Interviewer: The target is ribosomal silencing factor RsfS from Legionellales: MSEQPLLLKKLVKALDDNQAIDIVTINVTQQTSVTDYMVICSGRSSRHVKAIAELVIEKMKAEGLKALSQNGLETGEWVLVDFGDFVLHVMLADIRSFYNLEGLWQNPSNN

The starting nanobody, numbered sequentially along its chain, is: EVQLVESGGGVVQPGGSLRLSCVASRISLSNGVVAWYRQTPGNQRDWLATIILSFFTLYADSVKGRFTVSRDNAKNTVYLQMNSLRPEDTALYYCRDNAYDYWGQGTLVTVSS

Predicted structure:
């Protein structure tokens, strides 16, 4: 069964409603039990990244999913929001490309 | 030139503990993604643990509860504290900076009686 949880669908919808760019969801349950999904998206500017994160935190709280912690709201370059079962990353596009979170579990080169 | 240097490996009895260090030159480890891997001969490197933004940590289930990642920003160092070591933890241990895609040379851990 590969159906996404309802709250994950609501998180993605909230991101899309706030004009988040290139939303990616990664199921990490095969690698770790710390969280179930890593959700990664981009904002057009630091101001937009911050706005996405703040508005999505508020929306998900209204849906019954309170953020456990967050990091990076002050700068708006990379905001990490820990919802427990999901971890949300809202990043400037160049920051996202540079840190390459999507490659974390790819088979590493021996060189 | 960017370099990552792992250290702290050695020989330890089952149930013992070791703390590995990953020290970087010419890049900062504190504001990115640092991961620990291990490798046995003839196998691919297995992911063990990751620290993101010096605050959020992930662990493979095989090491969760036994291994802890931490950091010391003043020393530009990420640590892997390994407790309750088992013979199957015998491997060459590597750190990786995901942003720069650099690997250390590895530090050998041998768990045997």
């Amino acid at each position: 069964m590969s159906e996404q949880p309802l709250l994950l669908k609501k998180l993605v919808k909230a991101l899309d409603d706030n004009q988040a760019i290139d939303i990616v969801t990664i199921n990490v349950t095969q690698q770790t039990s710390v969280t179930d999904y890593m959700v990664i998206c981009s904002g057009r500017s630091s101001r937009h990244v911050k706005a996405i994160a703040e508005l999505v935190i508020e929306k998900m709280k209204a849906e019954g999913l309170k953020a456990l912690s967050q990091n990076g709201l002050e700068t708006g370059e990379w905001v990490l929001v820990d919802f427990g079962d999901f971890v949300l990353h809202v990043m400037l596009a160049d920051i996202r490309s540079f840190y390459n979170l999507e490659g974390l579990w790819q088979n590493p080169s021996n060189n | 030139e960017v370099q990552l240097v792992e250290s702290g490996g050695g020989v330890v009895q089952p149930g013992g503990s070791l703390r590995l260090s990953c020290v970087a030159s010419r890049i900062s480890l504190s504001n990115g993604v640092v991961a620990w891997y291990r490798q046995t001969p003839g196998n691919q490197r297995d992911w063990l643990a990751t620290i993101i933004l010096s605050f959020f940590t992930l662990y493979a289930d095989s090491v969760k509860g036994r291994f802890t990642v931490s950091r010391d920003n003043a020393k530009n160092t990420v640590y892997l504290q390994m407790n309750s070591l088992r013979p199957e933890d015998t491997a060459l241990y590597y750190c990786r900076d995901n942003a720069y895609d650099y690997w250390g040379q590895g530090t050998l851990v041998t768990v045997s009686s």

Designer: All structures and binding outcomes here are computed, and none has been checked by experiment.

Interviewer: The first round changes binder Val33 to Thr and Phe56 to Asn. Val33, in CDR1, rests on target Tyr99 and Leu101; Phe56, in CDR2, on target Leu80, Asp82 and Val87. Is predicted affinity left intact?

Designer: No, it drops sharply, and the variant has no reliable placement. Both mutations put polar groups against largely nonpolar surfaces, a likely cost, though their effects can't be separated.

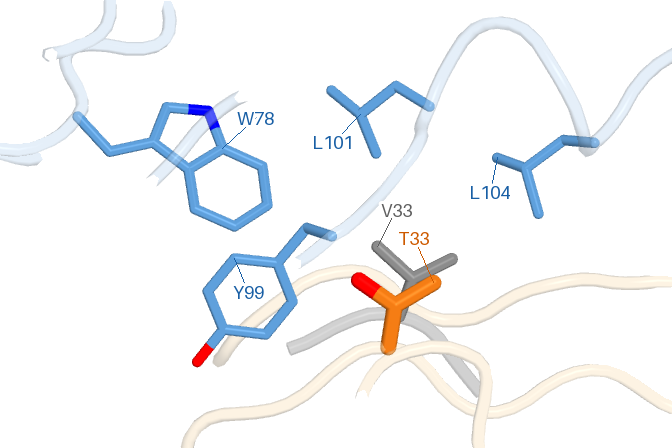
Val33 to Thr near target Tyr99 and Leu101, with the old side chain gray, the new one orange and target residues blue. Here and below, any dashes link polar atoms that lie close in one sampled model; the description keeps to bonds found in a majority of the models.

Interviewer: Binder Leu58, in CDR2, packs against target Val34 and Trp105. Does Leu58 to Tyr bring stronger predicted binding than the starting design?

Designer: No, it weakens, and the binding geometry becomes uncertain. The larger, rigid ring may fit poorly where leucine sits.

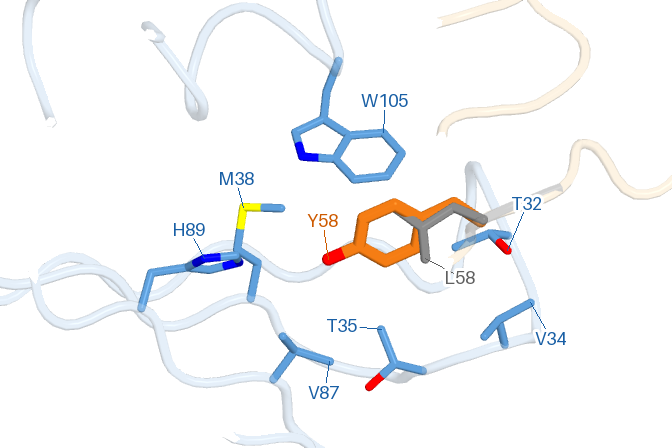
Leu58 to Tyr near target Val34 and Trp105.

Interviewer: Binder Phe55, in CDR2, touches target Asn71 and Leu80, and Ala99, in CDR3, touches target Phe98 and Tyr99. Are Phe55 to Ser and Ala99 to Asn together predicted to strengthen or weaken binding?

Designer: To weaken it greatly, with no dependable pose. Serine gives up the ring's packing surface, while asparagine brings polar bulk against aromatics. Either could be responsible.

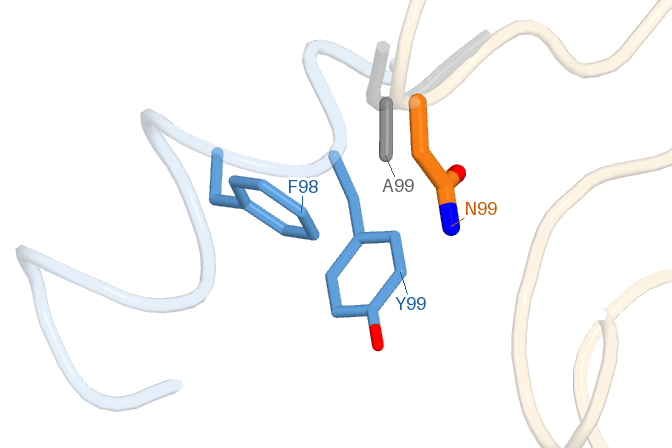
Ala99 to Asn beside target Phe98 and Tyr99.

Interviewer: Binder Leu53, in CDR2, lies against target Trp78 and Leu80. What affinity change is expected for Leu53 to Phe?

Designer: A decrease, and the complex can't be modelled with confidence. Both residues are hydrophobic, so shape probably matters here too.

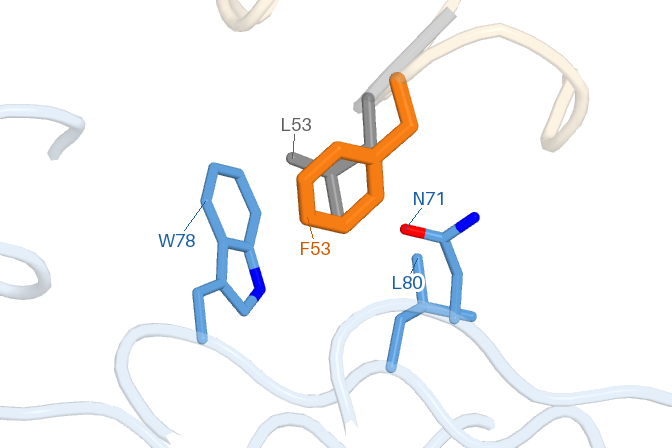
Leu53 to Phe near target Trp78 and Leu80.

Interviewer: I need a binder at least as good as the starting one. Does Phe56 to Tyr, at the contact with target Leu80, Asp82 and Val87, clear that bar?

Designer: Yes, it is predicted to surpass it, and becomes the current lead. Tyrosine keeps the same partners. Its hydroxyl may suit the polar edge near Asp82, but no new hydrogen bond appears to explain the gain.

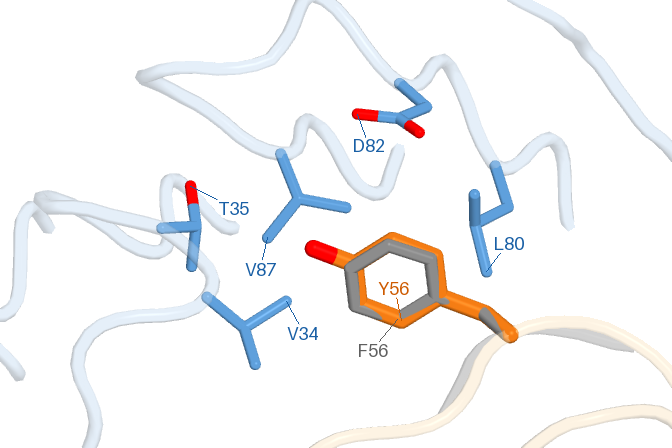
Phe56 to Tyr with target Leu80, Asp82 and Val87.

Interviewer: In CDR3, binder Asn98 hydrogen-bonds to the backbone of target Tyr99 and Asn100, while Ala99 meets target Phe98 and Tyr99. Evaluate Asn98 to Asp with Ala99 to Ser.

Designer: Predicted affinity falls steeply, leaving no trustworthy pose. Aspartate can't donate hydrogen bonds as the amide can, and serine makes a nonpolar contact more polar. Both may contribute.

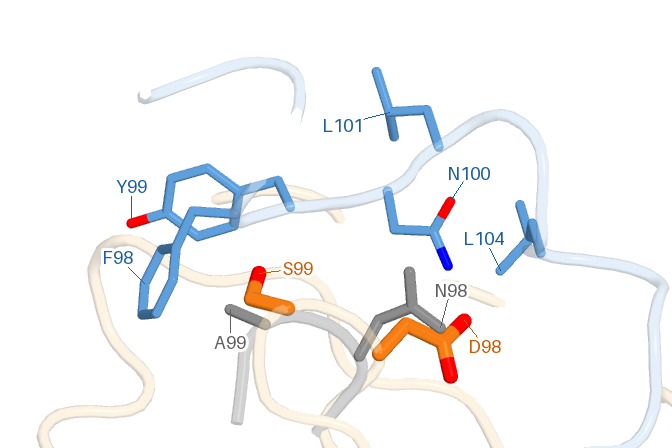
Asn98 to Asp and Ala99 to Ser, laid onto the earlier design's pose near target Phe98, Tyr99 and Asn100.

Interviewer: Binder Tyr56 now covers target Leu80, Asp82 and Val87. Does Tyr56 to Arg leave predicted affinity intact?

Designer: No, it drops a long way, and the placement is unresolved. Arginine could in principle pair with Asp82, but the neighboring leucine and valine seem to favor an uncharged ring.

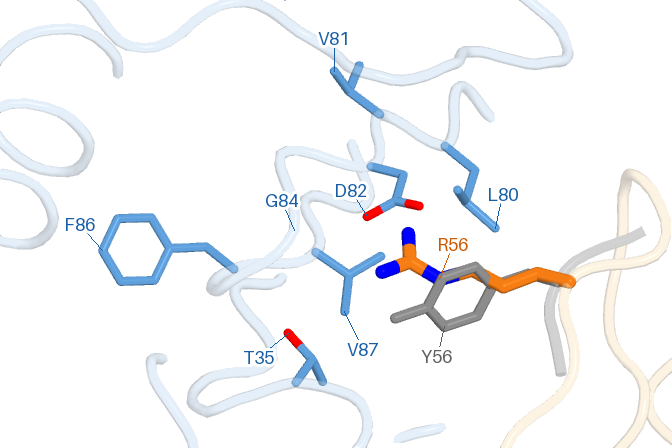
Tyr56 to Arg, laid onto the earlier design's pose near target Leu80, Asp82 and Val87.

Interviewer: Binder Ser30, in CDR1, has no lasting target contact, and Tyr59, in CDR2, hydrogen-bonds through its backbone to target Thr32. Do Ser30 to Gly and Tyr59 to Trp bring stronger binding than the current lead?

Designer: Yes, stronger binding is predicted, and both are kept. Trp59 retains the backbone bond and adds packing on target Val34, though binder Lys64 loses its bond to target Ser33. The broader ring is a plausible cause, but Gly30, still out of contact, could affect the loop's shape.

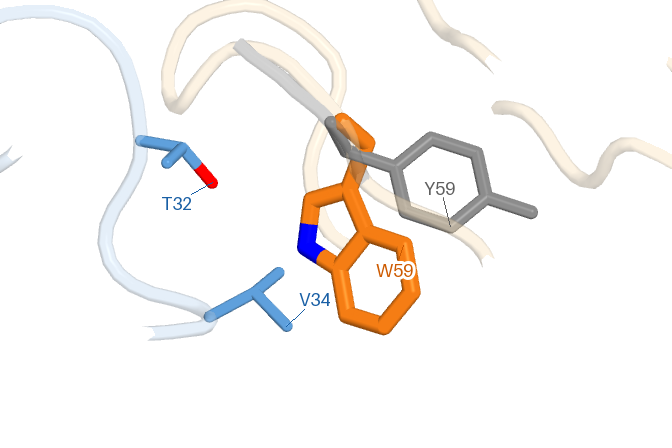
Tyr59 to Trp beside target Thr32 and Val34.

Interviewer: Take binder Trp59 to Tyr, at that Thr32 and Val34 contact, with Tyr100 to Asp in CDR3, where the ring leans on target Phe98. Is binding predicted to strengthen or weaken?

Designer: To weaken. Tyr59 keeps the backbone bond but loses Val34, Asp100 finds no steady partner, and binder Phe55 loses a contact with target Gln70. Binder Lys64 regains target Ser33, which apparently doesn't make up for the lost packing.

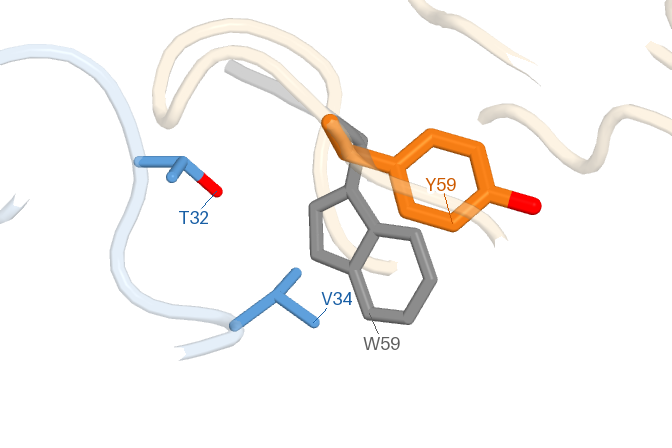
Trp59 to Tyr beside target Thr32 and Val34.

Interviewer: In the current lead, binder Phe55 spans target Ser69, Gln70, Asn71 and Leu80, and Tyr100 meets target Phe98. What affinity change is expected from Phe55 to Leu with Tyr100 to Asp?

Designer: A large decrease, without a credible pose. Leucine may cover that stretch less well than a flat ring, but the aspartate could share the blame.

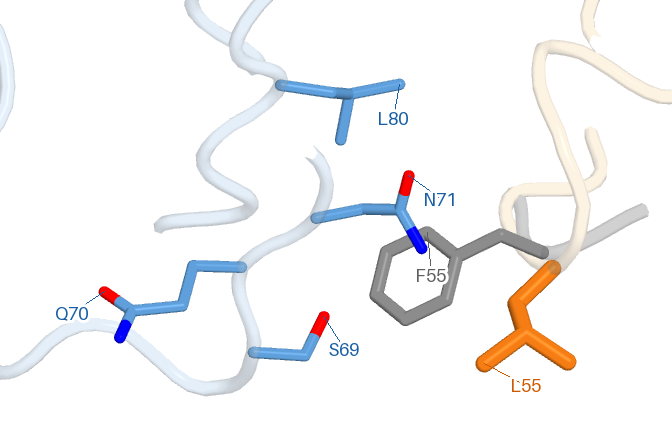
Phe55 to Leu near target Ser69, Gln70, Asn71 and Leu80.

Interviewer: In CDR2, binder Thr50 only grazes target Leu104, as Thr57 does target Val34. Does Thr50 to Val with Thr57 to Lys at least match the current lead?

Designer: Yes, it is predicted to surpass it, so both carry forward. Val50 packs against Leu104, while Lys57 stays peripheral. Binder Val33 picks up target Leu101, binder Tyr37 bonds to the Leu104 backbone, and binder Trp103 reaches target Pro108, although Phe55 leaves target Gln70. Swapping a hydroxyl for a methyl beside leucine probably helps, but neither mutation is tested alone.

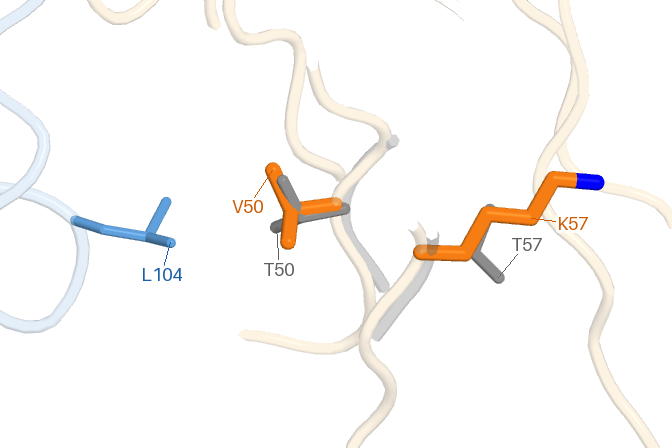
Thr50 to Val and Thr57 to Lys, with target Leu104.

Interviewer: Binder Asp101, in CDR3, hydrogen-bonds to target Ser109. Evaluate Asp101 to Gly.

Designer: There is no discernible effect on predicted affinity, so the current lead stays. Glycine loses the contact, suggesting that this bond near the target's C-terminus is worth little.

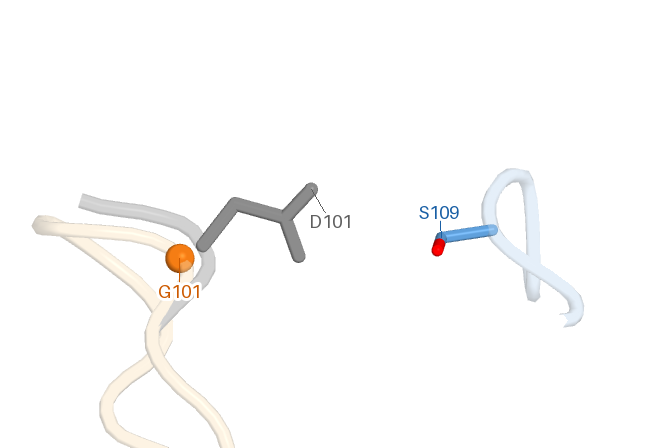
Asp101 to Gly near target Ser109.

Interviewer: Does Asn98 to Gln leave predicted affinity intact, given that this binder residue bonds to the backbone of target Tyr99 and Asn100?

Designer: Yes, it is about the same, and Asn98 is retained. The longer amide keeps the Asn100 bond, loses the Tyr99 bond and packs against target Leu104, seemingly an even trade.

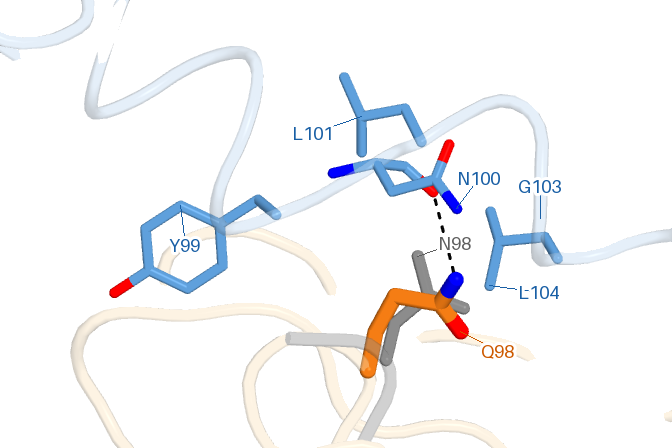
Asn98 to Gln near target Tyr99, Asn100 and Leu104.

Interviewer: Binder Asn31, in CDR1, makes a backbone hydrogen bond to target Tyr99, and Leu58 sits on target Val34 and Trp105. Do Asn31 to Phe and Leu58 to Asn bring stronger binding?

Designer: No, predicted binding is far weaker. Phe31 has no stable contact. Asn58 keeps Val34 and bonds to target Thr32, but leaves Trp105. Binder Asp61 and Lys64 add contacts around target Thr32 and Ser33, yet these apparently can't replace what the pair gives up.

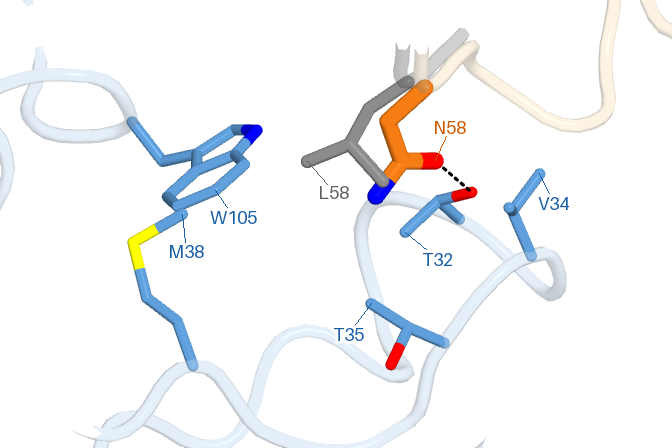
Leu58 to Asn near target Thr32, Val34 and Trp105.

Interviewer: Next come binder Tyr56 to Gly, at target Leu80, Asp82 and Val87, and Asp101 to Asn, at target Ser109. Are they predicted to strengthen or weaken binding?

Designer: To weaken it severely. Neither new residue holds a contact, and binder Ile52 loses target Leu80. Since removing the Asp101 side chain was tolerated earlier, the missing ring is the likelier cause.

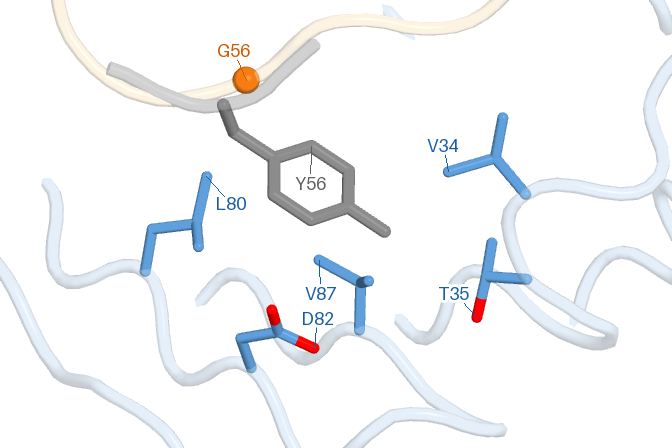
Tyr56 to Gly near target Leu80, Asp82 and Val87.

Interviewer: In CDR3, binder Arg96 bonds to the backbone of target Gly103, and Tyr100 packs against target Phe98. What affinity change is expected for Arg96 to Tyr with Tyr100 to Arg?

Designer: An increase, making this the current lead. Tyr96 only brushes target Ser109, and Arg100 hardly reaches Phe98. Elsewhere, binder Arg45, Ile52 and Asn98 gain packing on target Asn110, Leu101 and Leu104, respectively. Binder Asn31 and Tyr37 lose their hydrogen bonds, and Ile52 leaves target Leu80. The interface may settle differently, but the new side chains' own contacts don't explain the gain.

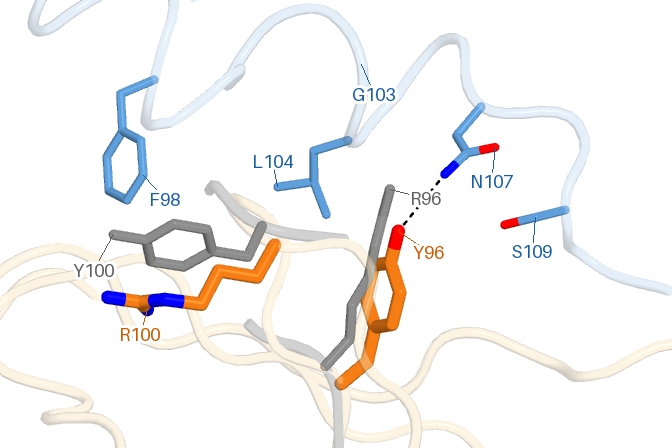
Arg96 to Tyr and Tyr100 to Arg near target Phe98, Gly103 and Ser109.

Interviewer: Binder Leu53 contacts target Trp78 and Leu80, and Leu58 contacts target Val34 and Trp105. Does Leu53 to Pro with Leu58 to Tyr hold the current lead's level?

Designer: No, it is predicted to fall far short. Pro53 keeps only Trp78, while Tyr58 adds target Thr35 and Met38. Other contacts shuffle, with binder Ile52 losing target Leu101 and Phe55 losing target Asn71. Proline may distort CDR2, and Tyr58 was already unfavorable alone, so touching more residues needn't mean fitting better.

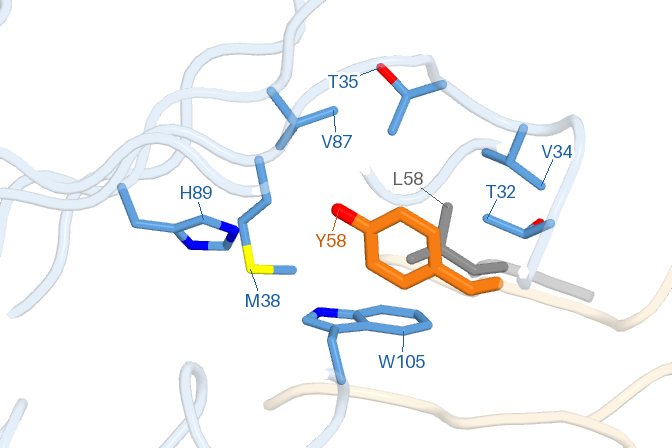
Leu58 to Tyr among target Val34, Thr35, Met38 and Trp105.

Interviewer: Binder Asn31 now just skims target Trp78, while Tyr56 still covers target Leu80, Asp82 and Val87. Evaluate Asn31 to Tyr with Tyr56 to Ile.

Designer: Predicted affinity decreases greatly. Tyr31 scarcely meets target Tyr99, and Ile56 keeps the same partners. Binder Phe55 gains target Ser69 and Gln70, while Arg45 loses target Asn110. The contacts explain little; a branched chain may fit worse than a ring, or Tyr31 may disturb CDR1.

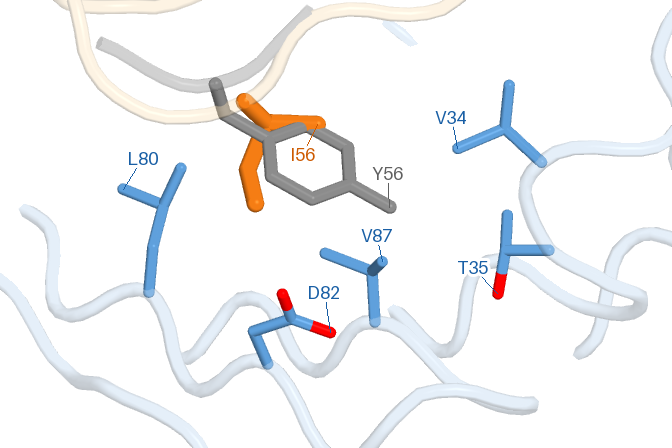
Tyr56 to Ile near target Leu80, Asp82 and Val87.

Interviewer: Which design comes out best overall?

Designer: The one combining Ser30 to Gly, Thr50 to Val, Phe56 to Tyr, Thr57 to Lys, Tyr59 to Trp, Arg96 to Tyr and Tyr100 to Arg. It is predicted to bind far better than the start, with a confidently modelled interface.

Its sequence is: EVQLVESGGGVVQPGGSLRLSCVASRISLGNGVVAWYRQTPGNQRDWLAVIILSFYKLWADSVKGRFTVSRDNAKNTVYLQMNSLRPEDTALYYCYDNARDYWGQGTLVTVSS

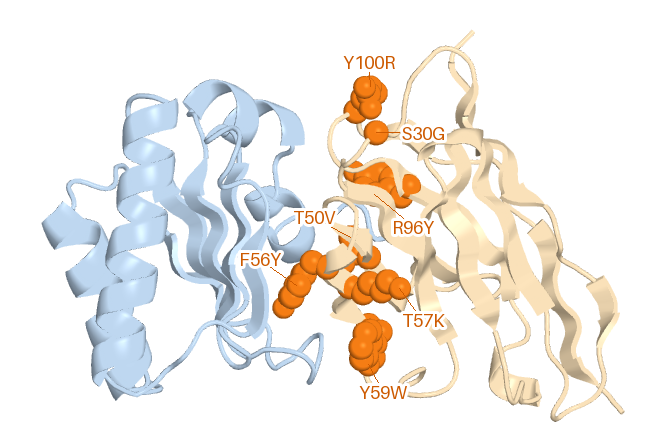
The final complex, with the target pale blue, the binder pale orange and side chains that differ from the start as orange spheres.

Interviewer: What does this target want from a binder?

Designer: The predictions favor a closely fitted, largely hydrophobic CDR2. The clearest preference is an aromatic ring at binder position 56, with tyrosine the best tried, over target Leu80, Asp82 and Val87. Leucine suits position 53, against target Trp78 and Leu80, and position 58, against target Val34 and Trp105. Paired mutations give softer support for Phe55 by target Asn71, Val50 on target Leu104 and Trp59 on target Val34.

Around target residues 98 to 101, they favor small nonpolar side chains at binder positions 33 and 99, and an amide at 98 to bond with the backbone. Binder Trp47, Ile52 and Asp61 also contact the target but go untested, while the Asp101 side chain looks dispensable.

They argue against rings at binder positions 53 and 58, arginine at 56, and, more tentatively, aromatics at 31, aspartate at 98 or 100, and small polar replacements for the hydrophobic contacts.